# A nanobody against NrdH-redoxin

The target is NrdH-redoxin from Bacillales, and the binder is a nanobody. Every structure and effect described here comes from prediction, with no binding measured.

Target sequence: MHKIILYTQPDCPPCEYSKLFLQEHGFDFEIKDIQKDPIAKKELIKKYQSFSTPTFIIDDSVIYGFDLEKITTALNIEV

Starting nanobody: QVQLVESGGGSVQAGGSLRLSCAASGRTSSIFLMAWFRQAPGKERENVAVIFVKYGFTYYAESVKGRFTISRDNAKNTVYLQMNSLKPEDTAVYYCAALARPAGSTDPRGLKLYWGQGTQVTVSS

Folding the sequences together gives this model.
């Protein structure tokens, strides 16, 4: 079981296909919208040193953008 | 289960164009997405472009946006990378990859990233 948080914002096409990727493959994840939730925005910048969406938090890994190799590695998908 | 063969690499002068091809064979119906990666000498391998098979969505690394186009021929199970306005910085081995479910897996999370052997692209000044 992975703990997955996906930071998103409106008008973010890569955010949309990130959601579809996780949903299609049956992963449970939490969505945090940085436009609607100022706490999520502060958390993304201060805790994770990220200034962009999508940002994936998968267990202890912070992944900026849709970096397929890093995402599949963090999810223990055979690479 | 999935085999990938790249072609179309070669040498070209800066400003030129090349088109890479990646032919998929085997259990191609299990492919969720196909991608191009590249690795320059002394650098980490980086994701260049992705195409989602079912939905047709595409992704590009910022360094290639507007210059490279990924596309797919559904009938041939072949993915292309059209590379325009090439720069010396694009010199690398380019790898095709496919994310697919291995045979016998009933777990929707049972995925594997399959890799091609790579094709060299050299862009001279």
């Amino acid at each position: 079981m992975h703990k997955i948080i996906l930071y998103t914002q409106p008008d973010c096409p890569p955010c949309e296909y990130s959601k579809l990727f996780l949903q299609e493959h049956g992963f449970d994840f939490e969505i945090k919208d940085i436009q609607k939730d100022p706490i999520a925005k502060k958390e993304l910048i201060k805790k994770y040193q990220s200034f962009s969406t999508p940002t994936f938090i998968i267990d202890d890994s912070v992944i900026y953008g849709f970096d397929l190799e890093k995402i599949t590695t963090a999810l223990n998908i055979e690479v | 289960q999935v085999q990938l063969v790249e072609s179309g690499g070669g040498s070209v002068q800066a400003g030129g164009s090349l088109r890479l091809s990646c032919a998929a064979s085997g259990r191609t119906s299990s492919i969720f997405l196909m991608a191009w990666f590249r690795q320059a000498p002394g650098k980490e391998r980086e994701n260049v472009a992705v195409i989602f098979v079912k939905y047709g969505f595409t992704y590009y690394a910022e360094s290639v946006k507007g210059r490279f186009t990924i596309s797919r021929d559904n009938a041939k199970n072949t993915v292309y990378l059209q590379m325009n306005s090439l720069k010396p910085e694009d010199t690398a081995v380019y790898y095709c990859a496919a994310l697919a479910r291995p045979a016998g897996s009933t777990d929707p999370r049972g995925l594997k990233l399959y890799w091609g052997q790579g094709t060299q692209v050299t862009v001279s000044s």

Numbering runs sequentially along each chain, without an antibody scheme. The binder's Phe32 and Leu33 (CDR1) and Phe52, Phe57 and Tyr59 (CDR2) cover a largely nonpolar target face formed by Tyr17, Leu20, Phe21, His25, Phe66 and Leu68. The binder's Tyr55 hydrogen-bonds to target Glu24. In CDR3, Leu99 rests against target Phe21, while Leu111 and Leu113 form backbone hydrogen bonds with target Glu78. Framework Arg45 makes a salt bridge with target Glu69.

Each mutant is compared with its parent, the best design up to that point. Edits always refer to the binder.

## F32S/L33H/F52R/F57S

This mutant's predicted hold on the target is far looser than the parent's. Four hydrophobic side chains that covered the target's Tyr17, Phe21, Phe66 and their neighbours become polar, and no reliable pose emerges. Together the edits probably remove too much nonpolar contact.

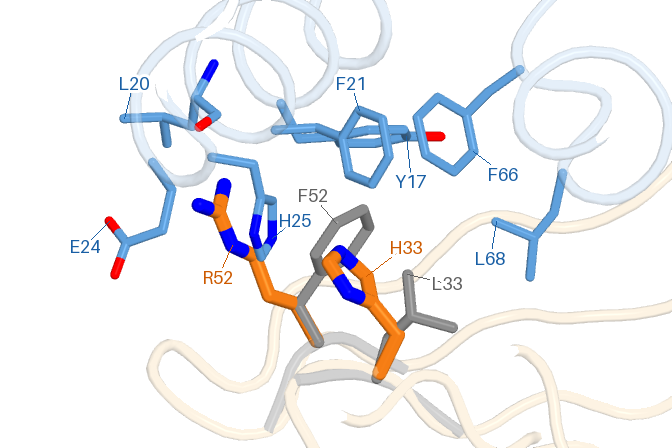
F52R and L33H laid onto the parent's pose near Tyr17, Phe21 and Phe66, with old side chains gray, new ones orange and target residues blue. Throughout, dashed lines are the polar contacts of just the one model drawn; the text counts only contacts that most of the models share.

## F57I/T58W/L99W/P108I

The modelled interface is worse than the parent's, and the binder's placement becomes uncertain. Binder residues 58 and 108 only grazed the target, whereas Phe57 lay against target Tyr17 and Leu20, and Leu99 against Phe21. Two new tryptophans may be hard to accommodate.

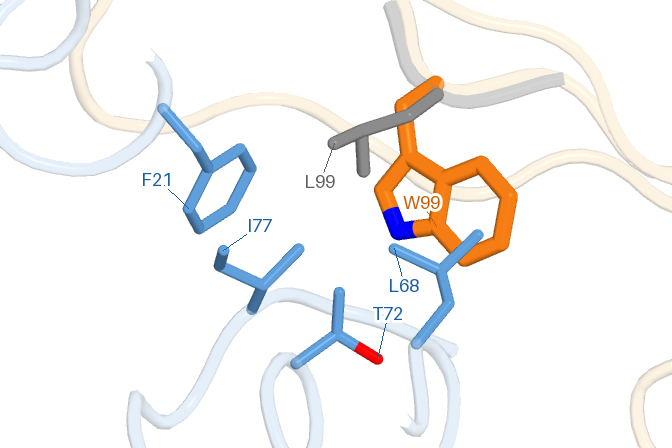
L99W laid onto the parent's pose near target Phe21, Leu68, Thr72 and Ile77.

## A35M/F52W/Y55V/Y59D

Introducing these edits is predicted to lower binding, and the pose is left unresolved. Valine cannot make Tyr55's hydrogen bond to target Glu24, and Asp59 puts a charge where a ring met target Tyr17 and Phe66. Either could contribute, as could the added bulk at 35 and 52.

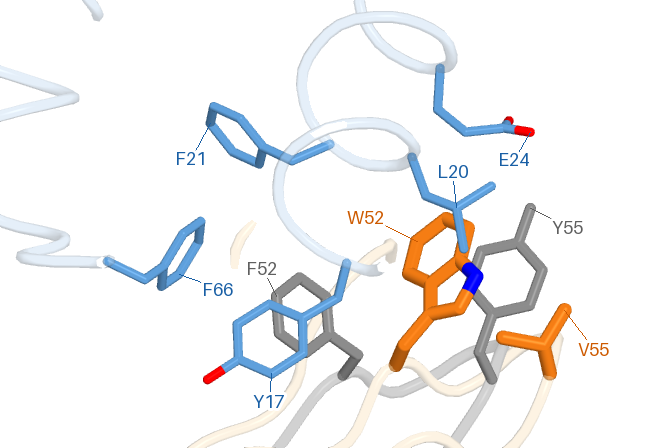
F52W and Y55V near target Tyr17, Glu24 and Phe66.

## L99I

The mutant's computed grip is looser than the parent's. Leu99 sat against target Phe21, but its isomer yields no dependable pose. Isoleucine branches closer to the backbone, so this site appears to read shape as well as hydrophobicity.

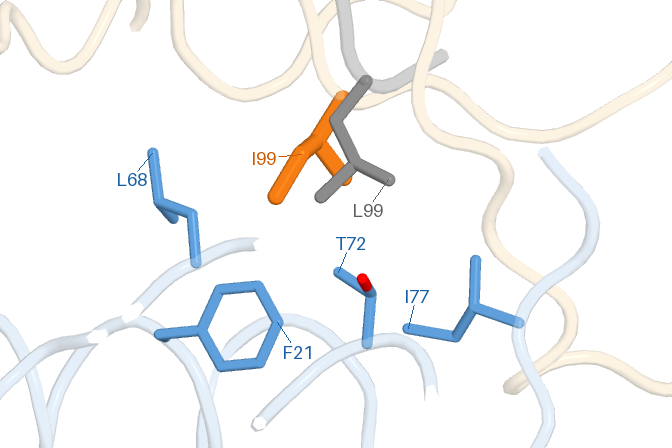
L99I near target Phe21, Leu68, Thr72 and Ile77.

## F32L/L33D/F52I/Y59I

The predicted interface is better than the parent's. Asp33 trades leucine's contacts with target Phe66 and Leu68 for hydrogen bonds to Tyr17 and His25, and also touches Phe21. Leu32 keeps contact with target His25 but not Phe21. Ile52 and Ile59 stay on target Tyr17, exchanging Phe66 for Leu20 and Pro14 respectively. In the framework, Glu44 gains a salt bridge with target Lys70, and Asn47 a backbone hydrogen bond to Asp67.

Smaller side chains may let the binder settle where aspartate can reach two polar rings, though no edit can be credited alone. This mutant becomes the parent.

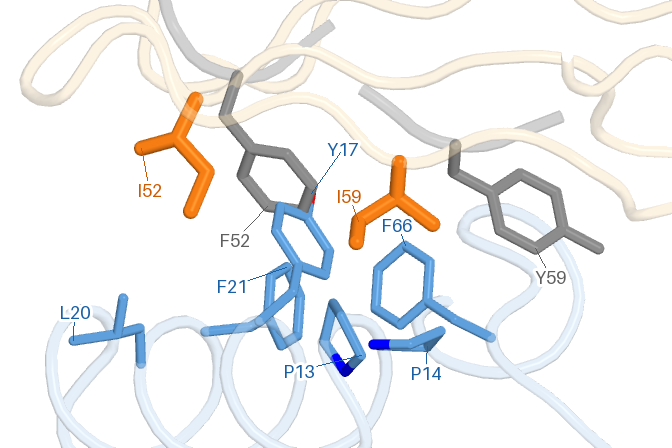
Y59I and F52I near target Pro14, Tyr17, Leu20 and Phe66.

## Y55G

Introducing Y55G is expected to lower binding sharply. Tyr55 both leaned on target Glu24 and hydrogen-bonded to it, and with glycine no convincing complex forms. Losing those contacts, and perhaps loosening CDR2, would account for the drop.

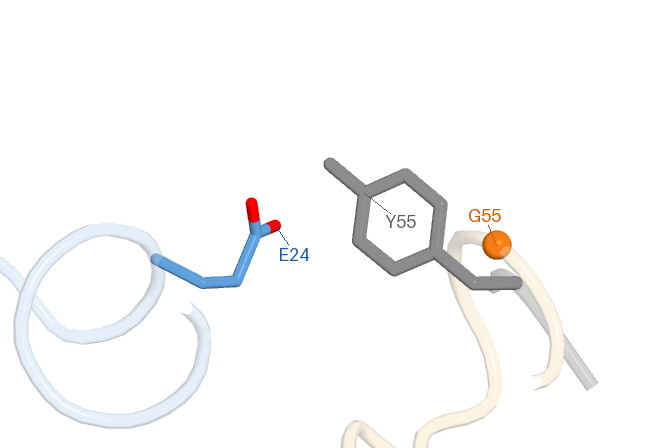
Y55G beside target Glu24.

## F57I/L99Y

The predicted hold is much weaker than the parent's, with no settled pose. Phe57 spanned target Glu16, Tyr17 and Leu20, while Leu99 fitted against Phe21 and His25. Given the result for L99I, a poor fit at 99 is plausible, although F57I may share the cost.

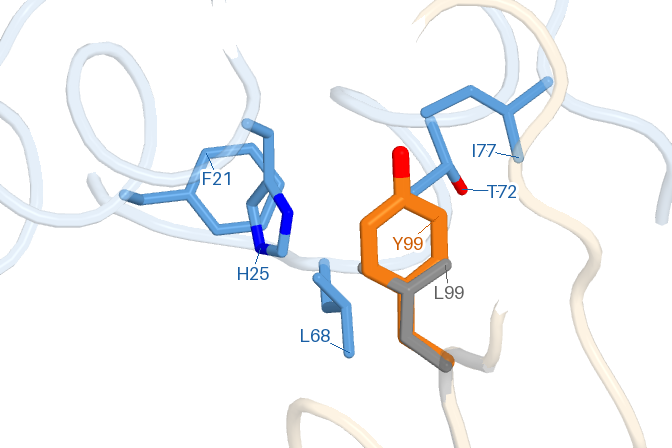
L99Y laid onto the parent's pose near target Phe21, His25 and Leu68.

## Y55L/R109I/K112R/L113I

The computed interface is far worse than the parent's, and the binder cannot be placed reliably. Leu55 lacks the hydroxyl that bonded to target Glu24. The other edits alter CDR3 where Arg109 met target Gly26 and Phe27, Lys112 paired with Glu78, and Leu113 touched Leu68, Glu69 and Val79. Their separate effects are unknown.

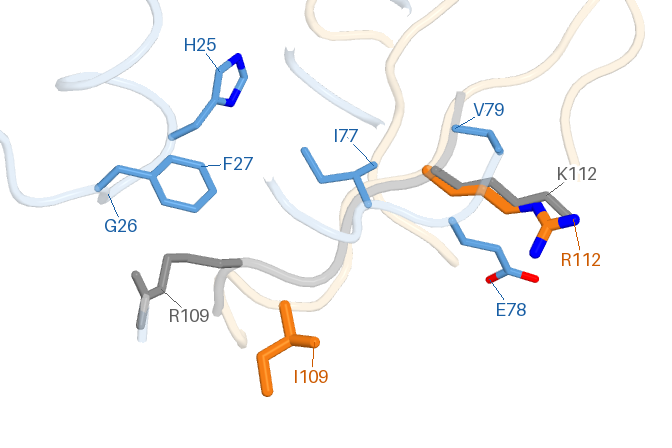
R109I and K112R laid onto the parent's pose near target Gly26, Phe27 and Glu78.

## D33A/I52L/F57L/I59Y

These edits are predicted to reduce binding. Ala33 gives up both hydrogen bonds to target Tyr17 and His25 and merely brushes Leu68. Leu52 and Leu57 keep only their contact with target Tyr17, and Leu99 loses His25. Tyr59 adds a hydrogen bond to the backbone of target Phe66, apparently too little to compensate.

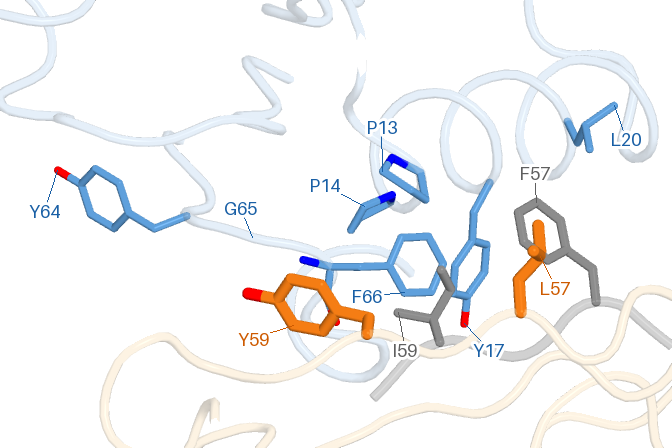
I59Y and F57L near target Pro14, Tyr17, Gly65 and Phe66.

## P102R

The mutant's modelled hold is firmer than the parent's. Pro102 in CDR3 made no lasting contact, whereas arginine forms a salt bridge with target Glu78, already a partner of the binder's Lys112. The added charge pair probably outweighs Arg109's lost packing against target Gly26. P102R is carried forward.

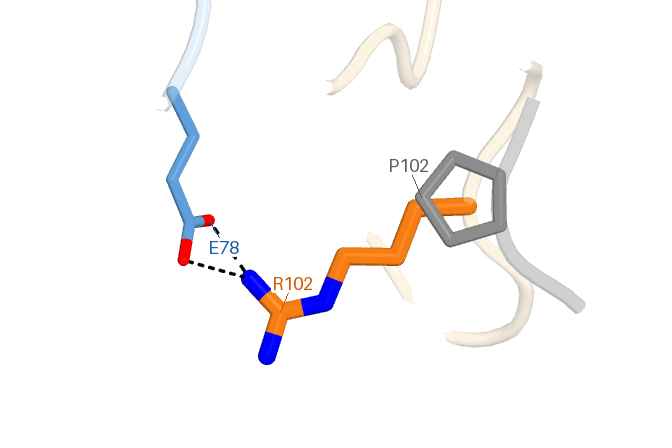
P102R beside target Glu78.

## L32S/D33H/F57S/I59Y

The predicted interface is poorer than the parent's. Ser32 hardly reaches target His25, and His33 lies against Phe21 and Leu68 without aspartate's hydrogen bonds. Ser57 retains only target Tyr17, which Tyr59 loses. Further away, Lys112's salt bridge to target Glu78 and Asn47's bond to Asp67 disappear, suggesting that the disturbance spreads.

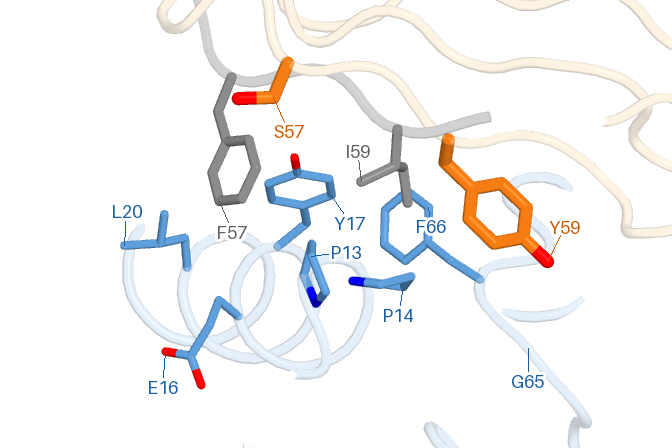
I59Y and F57S near target Pro14, Tyr17 and Phe66.

## I51V/F57Y/L99I/R109P

Introducing this set is predicted to weaken binding greatly, and the binder adopts a different pose. Tyr57 moves to target Phe21, His25, Leu68 and Val79, while Ile99 ends up at Pro14. Val51 makes no stable contact, nor does Pro109, which replaces an arginine bonded to the backbone of target His25 and Gly26. The new contacts seem a poor substitute for the original arrangement.

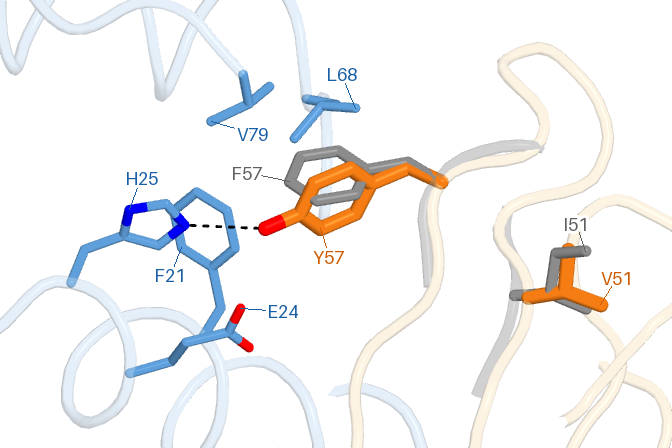
F57Y and I51V near target Phe21, His25, Leu68 and Val79, with the old binder laid onto the new pose.

## I52K/F57W/T58V/L113N

The expected hold is far looser than the parent's, and no trustworthy pose is found. Lys52 brings a charge to where isoleucine met target Tyr17 and Leu20, and Asn113 brings an amide to where leucine met Leu68 and Val79. Burying either could be costly, and the larger ring at 57 may add strain.

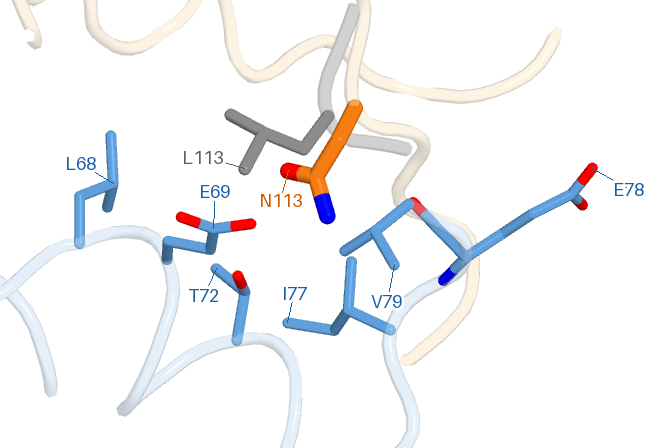
L113N laid onto the parent's pose near target Leu68, Glu78 and Val79.

## F57S/I59Y

The computed interface is about equal to the parent's, which is retained. Ser57 loses target Glu16 and Leu20, but Tyr59 keeps isoleucine's contacts and hydrogen-bonds to the backbone of Phe66. The binder's Val50 gains target Leu68, while Asp33's bond to Tyr17, Lys54's salt bridge with Glu24 and Arg109's bond to Gly26 are lost.

The ring at 57 is therefore dispensable in this pairing. The comparison also points to the CDR1 edits as the source of the loss in L32S/D33H/F57S/I59Y.

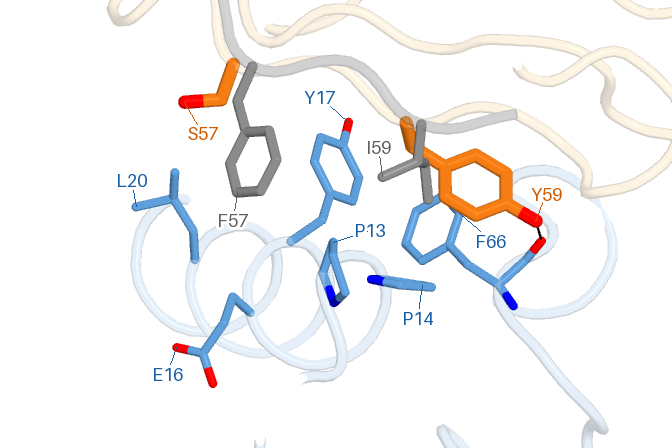
I59Y and F57S near target Glu16, Tyr17, Leu20 and Phe66.

## L32I/I59F/R102K/R109N

These edits are predicted to lower binding steeply. Ile32, Phe59 and Lys102 all keep their predecessors' target partners. Asn109 still touches target Phe27 but loses the backbone bonds to His25 and Gly26, perhaps because it is too short. The binder's Asp33, Asn47 and Phe57 also shed contacts, yet these changes do not clearly explain so large a drop.

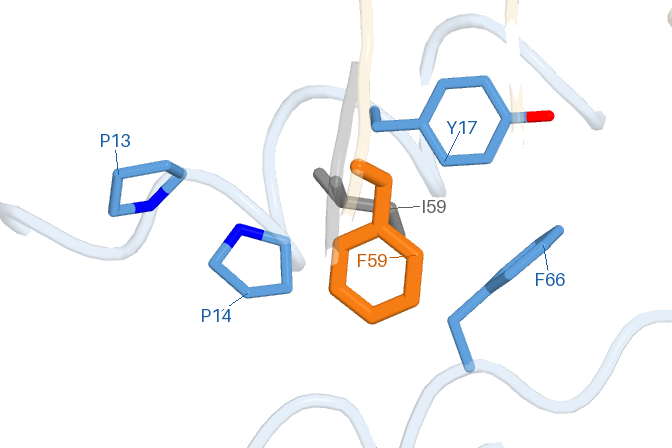
I59F near target Pro13, Pro14, Tyr17 and Phe66.

## I52T/T58S

The mutant's predicted grip is far firmer than the parent's. Thr52 keeps the packing and backbone hydrogen bond with target Tyr17 but releases Leu20. Ser58 has no persistent contact, and Ile59 now reaches target Pro13. Trimming both side chains may let CDR2 seat better, although the contacts alone do not account for the size of the gain. Both edits enter the parent.

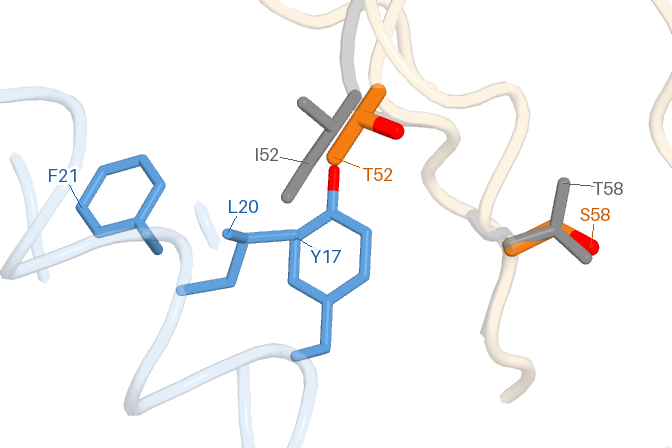
I52T and T58S near target Tyr17, Leu20 and Phe21.

## D33I/I59Y

The modelled interface is much worse than the parent's, and the pose becomes uncertain. Isoleucine cannot supply Asp33's hydrogen bonds to target Tyr17 and His25. Since I59Y was tolerated alongside F57S, D33I is the likelier cause, though tyrosine may fit this parent less well.

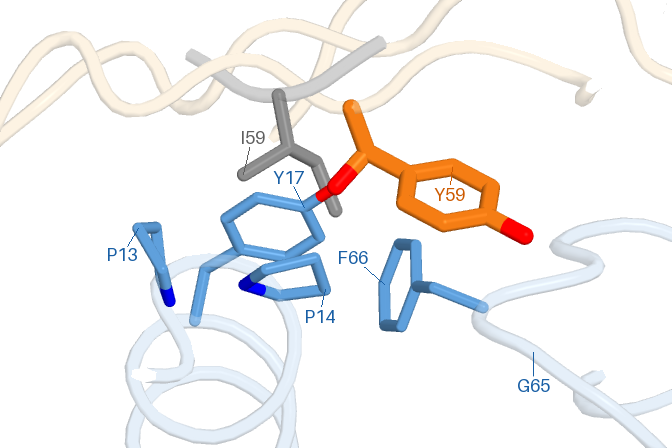
I59Y near target Pro13, Pro14, Tyr17 and Phe66.

## I59L

Introducing I59L is expected to lower binding. Leucine keeps target Pro14, Tyr17 and Phe66 but misses Pro13, and the binder's Asp33 loses its hydrogen bond to Tyr17. In this parent, isoleucine's branching seems to fit the patch better.

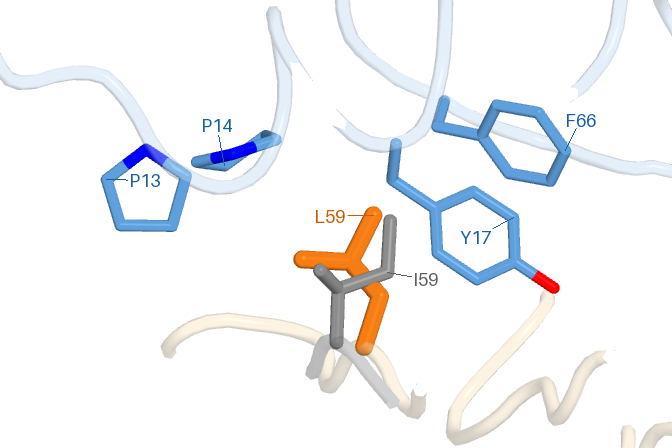
I59L near target Pro13, Pro14, Tyr17 and Phe66.

## F57W/L99I/R101H/R102K

The computed hold is far weaker than the parent's, with no credible pose. Phe57 lay against target Pro13, Glu16 and Tyr17, and Leu99 against Phe21, His25 and Thr72. Arg101 only skimmed target Glu24, and Lys102 preserves the charge that paired with Glu78. L99I, unfavorable by itself earlier, is one likely contributor.

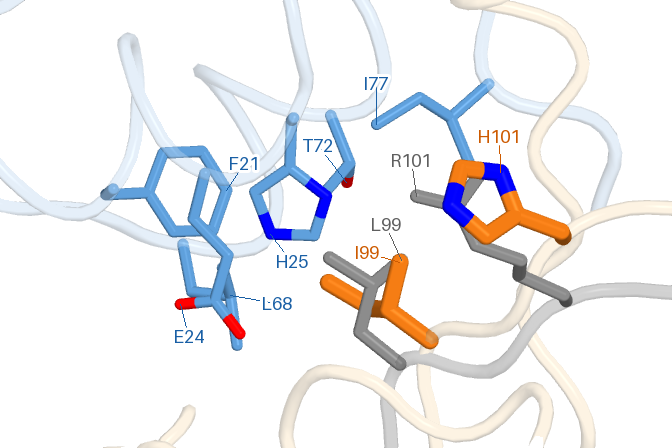
L99I and R101H near target Phe21, Glu24, His25 and Thr72.

## The final design

The best design is the I52T/T58S mutant, which differs from the start by F32L/L33D/F52T/T58S/Y59I/P102R. Its interface is modelled with confidence and is predicted to be far better than the starting one.

Final sequence: QVQLVESGGGSVQAGGSLRLSCAASGRTSSILDMAWFRQAPGKERENVAVITVKYGFSIYAESVKGRFTISRDNAKNTVYLQMNSLKPEDTAVYYCAALARRAGSTDPRGLKLYWGQGTQVTVSS

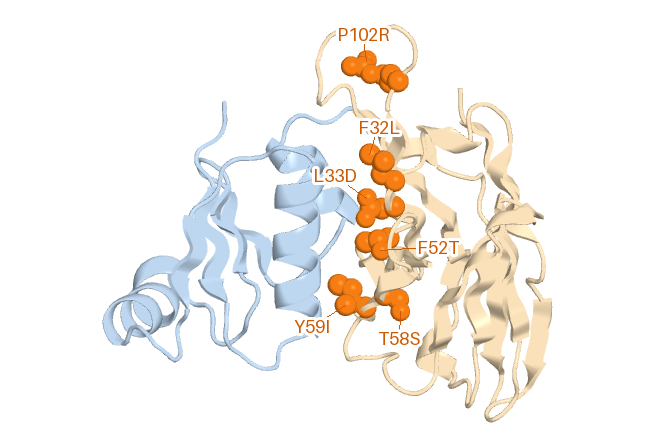
The whole final complex, with the target pale blue, the binder pale orange and side chains that differ from the start as orange spheres.

## What the target wants

Around the target's Tyr17, Phe21 and His25, the predictions favor compact side chains with well-placed polar groups. Binder position 33 does best as aspartate, bonding to Tyr17 and His25, with leucine beside it at 32. Threonine at 52 and serine at 58 are favored as a pair. Isoleucine at 59 covers target Pro13, Pro14, Tyr17 and Phe66, and leucine at 99 fits Phe21, His25 and Thr72. Phenylalanine serves at 57, although serine is tolerated together with Tyr59.

At the acidic rim, the predictions favor the binder's Tyr55 against target Glu24 and its Arg102 against Glu78. Binder residues Arg109, Lys112 and Leu113 are worth keeping, though they were changed only in combinations.

The predictions argue against replacing Asp33 or Leu99, stripping the side chain from 55, or making the nonpolar contacts polar all at once. Every mutant with an added tryptophan also fares worse. Even exchanging leucine and isoleucine, at either 59 or 99, lowers predicted binding.